Researcher: Which surface of the target does this nanobody cover?

Modeller: The target is a winged helix-turn-helix domain-containing protein from Actinomycetes. The nanobody covers a helix rich in basic residues, a neighbouring strand and part of an acidic helix near the C-terminus.

Researcher: Here is the target: MSTPLSHTARILKLLKARGKVSNFELRKVAWRYPARILDLKKEGHRIRSVHDEGTRWFYIYEGHEDDEEELKKENN

And the starting nanobody: QLQLVESGGGLVQAGGSMRLSCAASGSISGYVMGWHRQAPGKQRELVAAIYDDITYYDDSVKGRFTISRDNTKNTVYLQMNSLKVEDTAVYYCARSLSVRSYKSYWGQGTQVTVSS

Here is the predicted structure of the unmutated complex.
């Protein structure tokens, strides 16, 4: 029997596949999604938050710290 | 060296359907696979992406296009229904670590032409 995916893992999948995810979408996955975002950042994931309007925020996935060397090669 | 080969493009009438395939020479498991398109005189734009069981679609194709994958065949598909003239473009398959990563492998593209 496989173990169900954690909220953190499900949020990461959304971020990777969609790139830009609203706080409303994240809340549908986990009520305490800000803690899950913090967990992902501690694991080396780069996530930027941007205020849109009112209570809407977007979270933008910018990659993982291990990708940094390859990013520099792509810019040269 | 990873290679991505798109196929299935061609000429189709508006309202018609077409299925694109992207065969990878290596594993696609654990990666984001995407379809992008570039119309004449325009920049390449993301059309659809898939990572594990999560999909993304551009608003202009939602409800008409479906992305899917077969990890055992290292192949990604784009089912395009209710095609419109504005869907005319070269369609490219891409493999990346995340949909926004500029570190991507690309295919050579397949032309899709939708006539009225």
């Amino acid at each position: 029997m496989s173990t169900p995916l954690s909220h953190t893992a499900r949020i990461l999948k959304l971020l990777k596949a969609r790139g830009k995810v609203s706080n409303f979408e994240l809340r549908k996955v986990a009520w305490r999604y800000p803690a899950r975002i913090l967990d992902l950042k501690k694991e080396g994931h780069r996530i930027r938050s941007v205020h849109d309007e009112g209570t809407r925020w977007f979270y933008i996935y910018e990659g993982h710290e291990d990708d940094e060397e390859e990013l520099k090669k792509e810019n040269n | 060296q990873l290679q991505l080969v798109e196929s299935g493009g061609g000429l189709v009438q508006a309202g018609g359907s077409m299925r694109l395939s992207c065969a990878a020479s290596g594993s696609i498991s654990g990666y984001v696979m995407g379809w992008h398109r570039q119309a004449p005189g325009k920049q390449r734009e993301l059309v659809a992406a898939i990572y594990d069981d999560i999909t993304y679609y551009d608003d202009s194709v939602k409800g008409r296009f479906t992305i899917s994958r077969d990890n055992t065949k290292n192949t990604v598909y784009l089912q395009m229904n209710s095609l419109k003239v504005e869907d005319t473009a070269v369609y490219y398959c891409a493999r990346s670590l995340s949909v926004r990563s500029y570190k991507s492998y690309w295919g050579q593209g397949t032309q899709v032409t939708v006539s009225s």

Modeller: Numbering runs sequentially along each chain, not by an antibody scheme. All structures and effects on binding are computed, not measured, and reflect a prediction model's assessment of the interface. Each mutant is compared with the parent sequence, the best design so far.

Researcher: What is the expected affinity change for D53W with V99I?

Modeller: A predicted decrease. In the parent sequence, binder Asp53 forms a salt bridge with target Lys13, while binder Val99 makes a backbone-to-backbone hydrogen bond with target Lys16 and rests against Ala17 and Arg18. Tryptophan cannot keep that bridge, but the mutant has no reliable pose, and either mutation could be responsible.

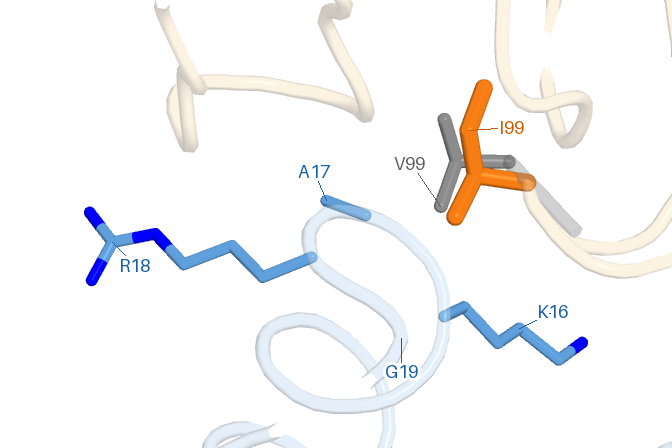
V99I beside target Lys16, Ala17 and Arg18, with the old side chain gray, the new one orange and target residues blue. Here and below, any dashes link polar atoms that lie close in one sampled model; only those that persist from model to model count as bonds in the text.

Researcher: Would I54W with Y102D bind any differently from the parent sequence?

Modeller: Yes, far more weakly, by prediction. Binder Ile54 in CDR2 lies against target Lys13, Leu14 and Ala17, whereas binder Tyr102 in CDR3 only grazes target Leu71. The mutant cannot be placed confidently. Tryptophan may crowd the basic helix, and aspartate may repel the acidic one.

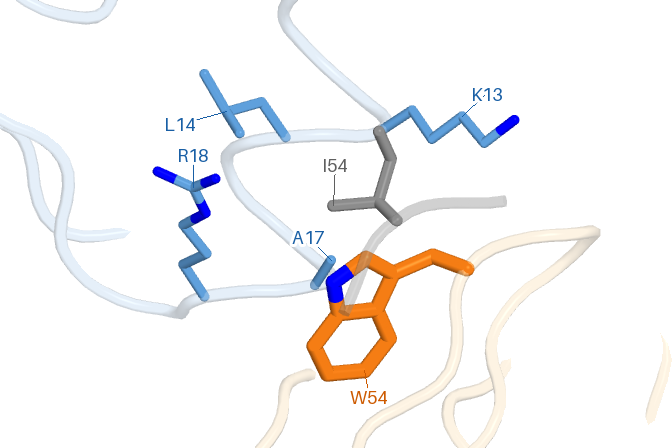
I54W beside target Lys13, Leu14 and Ala17.

Researcher: Say we put in V99W and Y102K. Gain, loss or no real change?

Modeller: A large predicted loss, with no dependable pose. Binder Val99 sits backbone to backbone with the target, so tryptophan may not fit there, though the lysine's share is unknown.

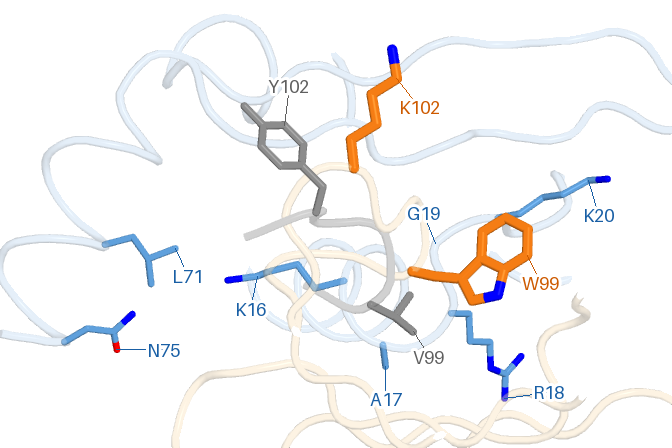
V99W and Y102K with target Lys16, Ala17, Arg18 and Leu71.

Researcher: Is Y51E with R100K an upgrade or a downgrade?

Modeller: A steep downgrade in modelled binding. Binder Tyr51 covers target Lys13, Lys16 and Ala17, and binder Arg100 leans on target Gly19 and Ile60. Both replacements offer less packing surface, which may be why no convincing complex emerges.

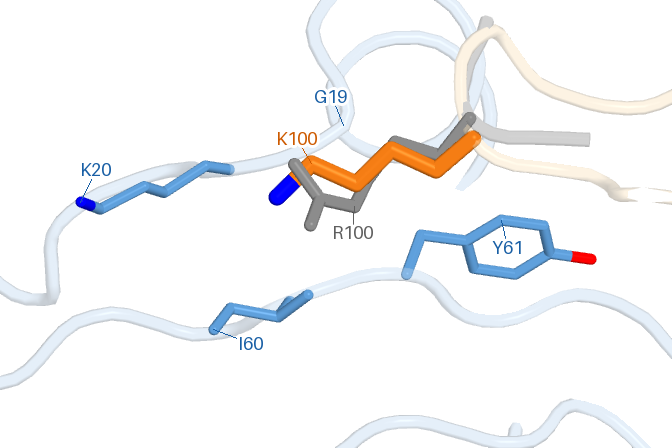
R100K near target Gly19 and Ile60.

Researcher: What happens to binding with I54L and K103F?

Modeller: It is predicted to fall, and the pose becomes uncertain. Leucine branches differently from isoleucine and may fit the basic helix less well. Binder Lys103 has no consistent target partner here, but its replacement could still matter.

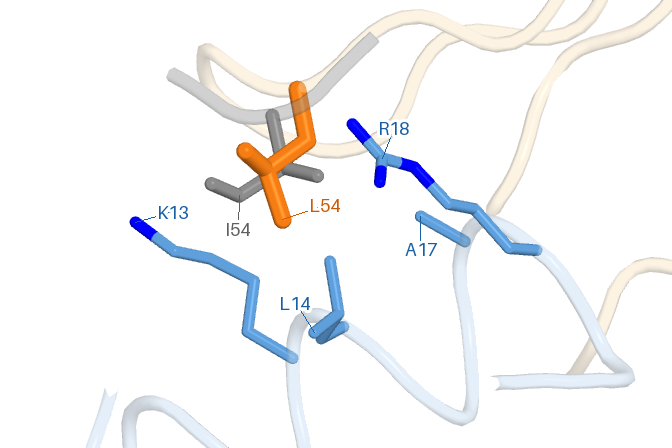
I54L beside target Lys13, Leu14 and Ala17.

Researcher: What affinity change is expected for S98A?

Modeller: None to speak of is predicted. Binder residue 98 touches target Lys16 and Tyr61 as either serine or alanine, suggesting that the serine hydroxyl adds little.

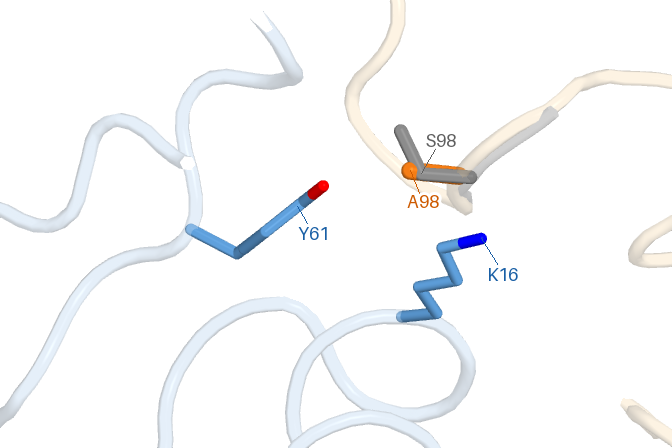
S98A with target Lys16 and Tyr61.

Researcher: Would Y51P with R100K bind differently?

Modeller: Yes, much more weakly in the prediction, with no trustworthy pose. Proline removes the binder's aromatic ring from the basic helix and may distort CDR2. However, both mutants at position 51 also carry R100K, so the two effects cannot be separated.

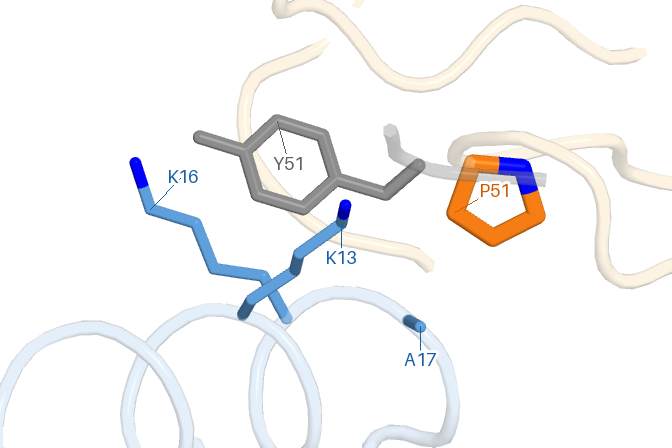
Y51P beside target Lys13, Lys16 and Ala17.

Researcher: Suppose we make Y102I. Gain, loss or neither?

Modeller: No real change in computed binding. The binder's glancing contact with target Leu71 disappears and isoleucine finds no lasting partner, so that contact seems dispensable.

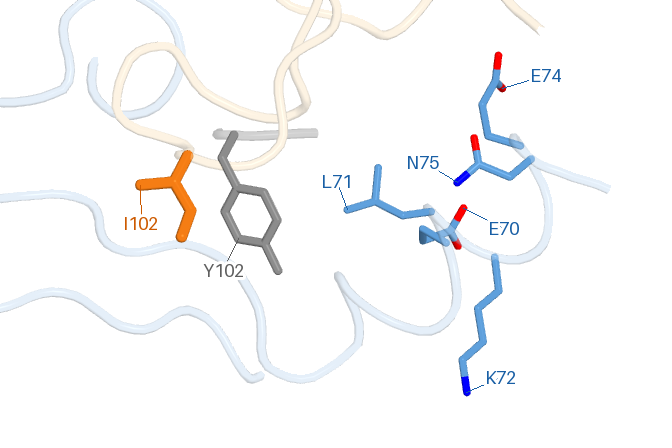
Y102I near target Leu71, Glu74 and Asn75.

Researcher: Is V32Y an upgrade or a downgrade?

Modeller: A large predicted downgrade. Binder Val32 in CDR1 sits against target Lys16, and with tyrosine the binder has no reliable placement. The ring is probably too big for that space.

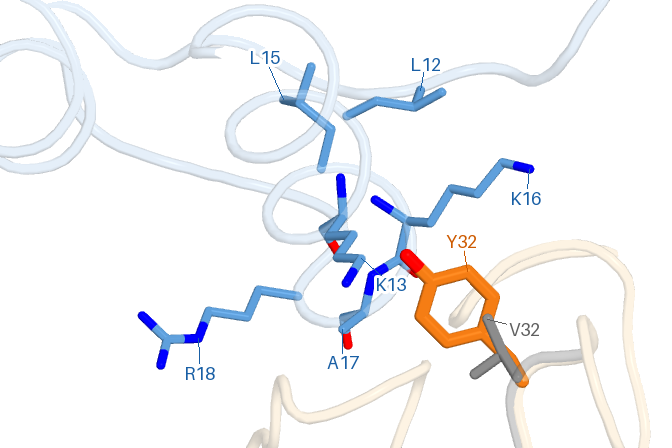
V32Y laid onto the parent sequence's pose, near target Lys13, Lys16 and Ala17.

Researcher: What happens if we introduce I54V and Y102R?

Modeller: Predicted binding increases, and this becomes the parent sequence. Binder Val54 keeps isoleucine's contacts with target Lys13, Leu14 and Ala17, while binder Arg102 loses tyrosine's light touch on target Leu71 and gains nothing persistent. The contacts don't explain the gain, and neither mutation can take sole credit.

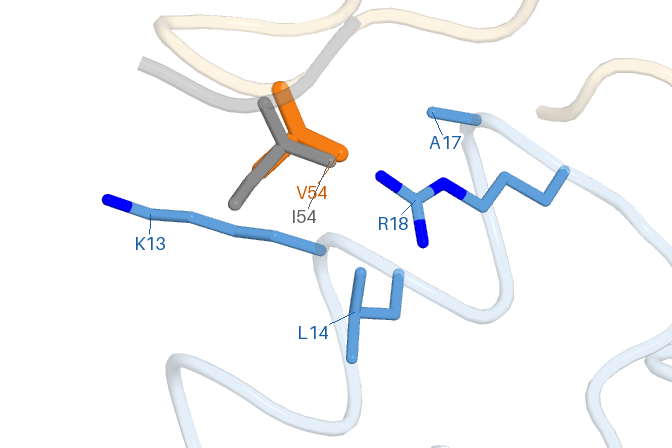
I54V beside target Lys13, Leu14 and Ala17.

Researcher: What is the expected affinity change for D53L?

Modeller: A computed decrease. Binder Asp53 pairs with target Lys13, whereas leucine makes no stable contact. Since this mutation comes alone, it suggests that the negative charge is useful beside the basic helix.

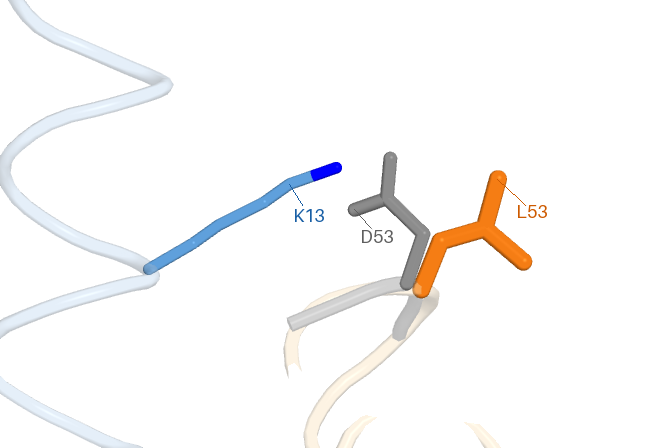
D53L with target Lys13.

Researcher: Would A49M bind any differently?

Modeller: Yes, it is predicted to bind far more weakly. Binder Ala49 just reaches target Ala17, and the methionine mutant yields no credible pose. Even a marginal contact may leave little room for a longer side chain.

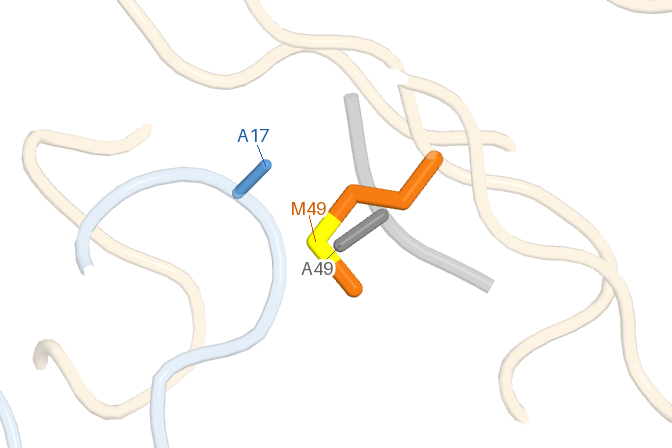
A49M with target Ala17.

Researcher: Say we introduce S98F. Gain, loss or no real change?

Modeller: A large predicted gain, and it is carried forward. Binder Phe98 retains serine's contacts with target Lys16 and Tyr61 and extends along the strand to Glu62 and Gly63. The ring plausibly covers surface that neither serine nor alanine can reach.

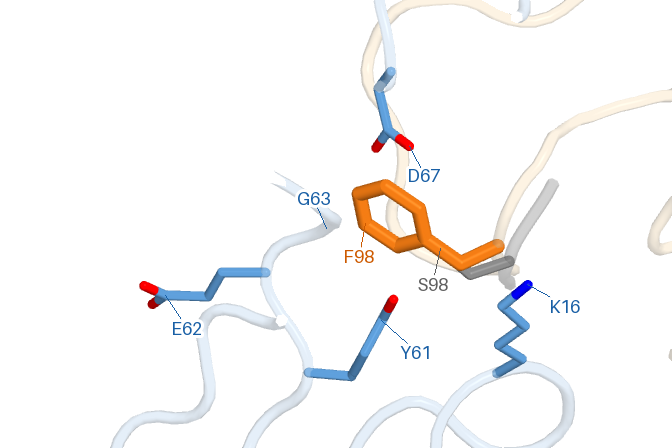
S98F with target Lys16, Tyr61, Glu62 and Gly63.

Researcher: Is K103H an upgrade or a downgrade?

Modeller: Neither; it is a sideways move in predicted binding, and is not kept. In the current parent sequence, binder Lys103 forms a salt bridge with target Glu68 and touches Leu71. Histidine keeps only the Leu71 contact, and binder Tyr31 stops packing against target Glu74. Those losses apparently cost little.

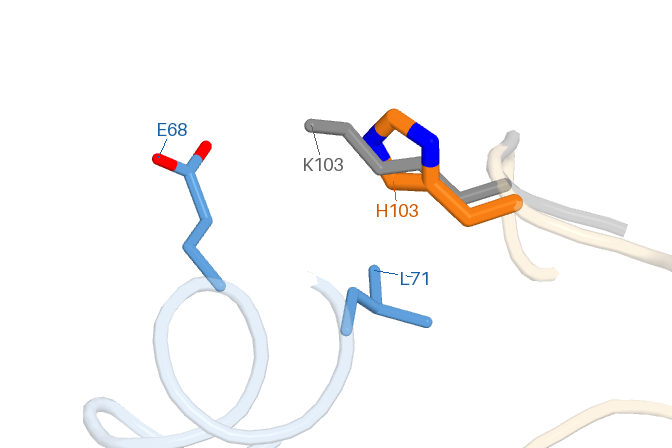
K103H with target Glu68 and Leu71.

Researcher: What happens to binding with F98Y and K103W?

Modeller: It rises in the prediction, and both mutations join the parent sequence. Binder Tyr98 keeps phenylalanine's packing and adds a hydrogen bond to the backbone of target Glu62. Binder Trp103 gives up lysine's contacts with target Glu68 and Leu71 without steady replacements.

Elsewhere, binder Leu97 and Arg100 gain packing against target Glu70 and Ile60, respectively, and binder Ser104 gains a hydrogen bond to target Glu74. Binder Tyr31 loses its hold on that glutamate, and binder Tyr105 its hydrogen bond to target Asn75. The new hydroxyl is a plausible contributor, but neither mutation is isolated.

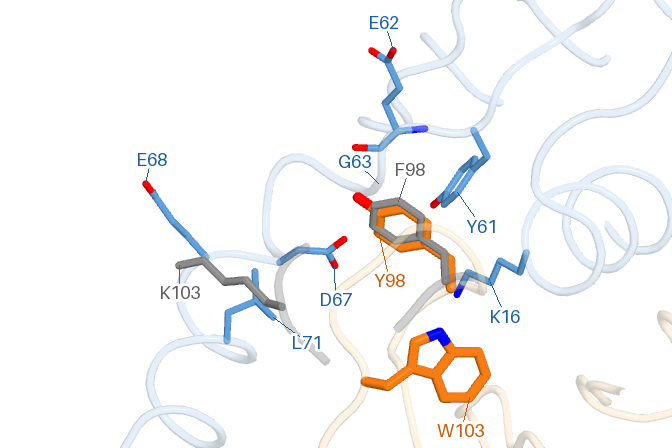
F98Y and K103W with target Tyr61, Glu62, Glu68 and Leu71.

Researcher: What affinity change is expected for V54E?

Modeller: Essentially none is predicted, so valine stays. Binder Glu54 still lies against target Lys13 and Leu14, and trades the Ala17 contact for a salt bridge with Arg18. Binder Ser104 also loses its hydrogen bond to target Glu74, so gains and losses may cancel.

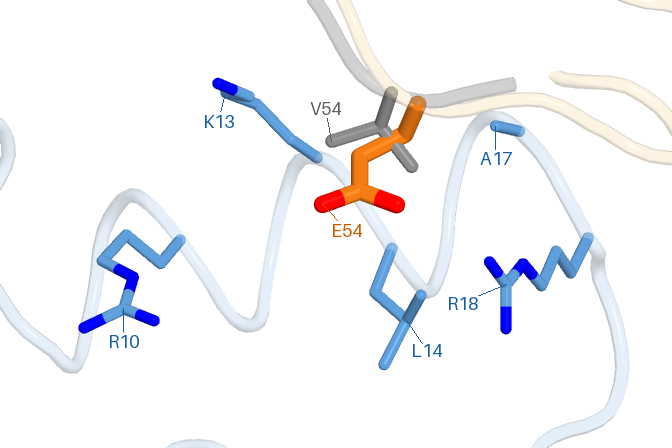
V54E beside target Lys13, Leu14, Ala17 and Arg18.

Researcher: Which design ranks best overall?

Modeller: The one carrying I54V, S98Y, Y102R and K103W. Its interface is confidently modelled, and its predicted binding is far better than the start's. Its sequence is: QLQLVESGGGLVQAGGSMRLSCAASGSISGYVMGWHRQAPGKQRELVAAIYDDVTYYDDSVKGRFTISRDNTKNTVYLQMNSLKVEDTAVYYCARSLYVRSRWSYWGQGTQVTVSS

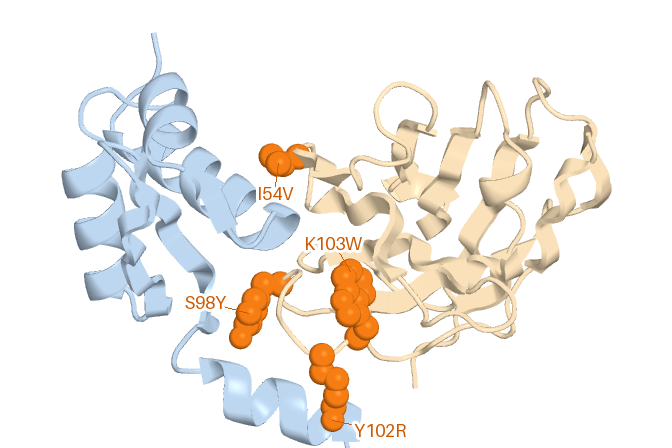
The whole final complex, with the target pale blue, the binder pale orange and side chains that differ from the start as orange spheres.

Researcher: So what does this target want from a binder?

Modeller: Most clearly, the predictions favor an aromatic ring at binder position 98, spanning target Lys16 and the strand from Tyr61 to Gly63. Along the basic helix, they favor aspartate at binder position 53 and small side chains at 32 and 49, while 54 accepts valine or glutamate about equally. Binder Tyr51, Val99 and Arg100 supply packing that seems worth keeping, although that evidence comes only from paired mutations.

In the final model, binder Arg95 and Arg102 both form salt bridges with target Glu74, so positive charge appears to suit the acidic helix, though binder positions 102 and 103 each tolerate some substitution. The predictions argue against adding bulk at binder positions 32 and 49, making 53 hydrophobic and, less certainly, placing tryptophan at 54 or 99.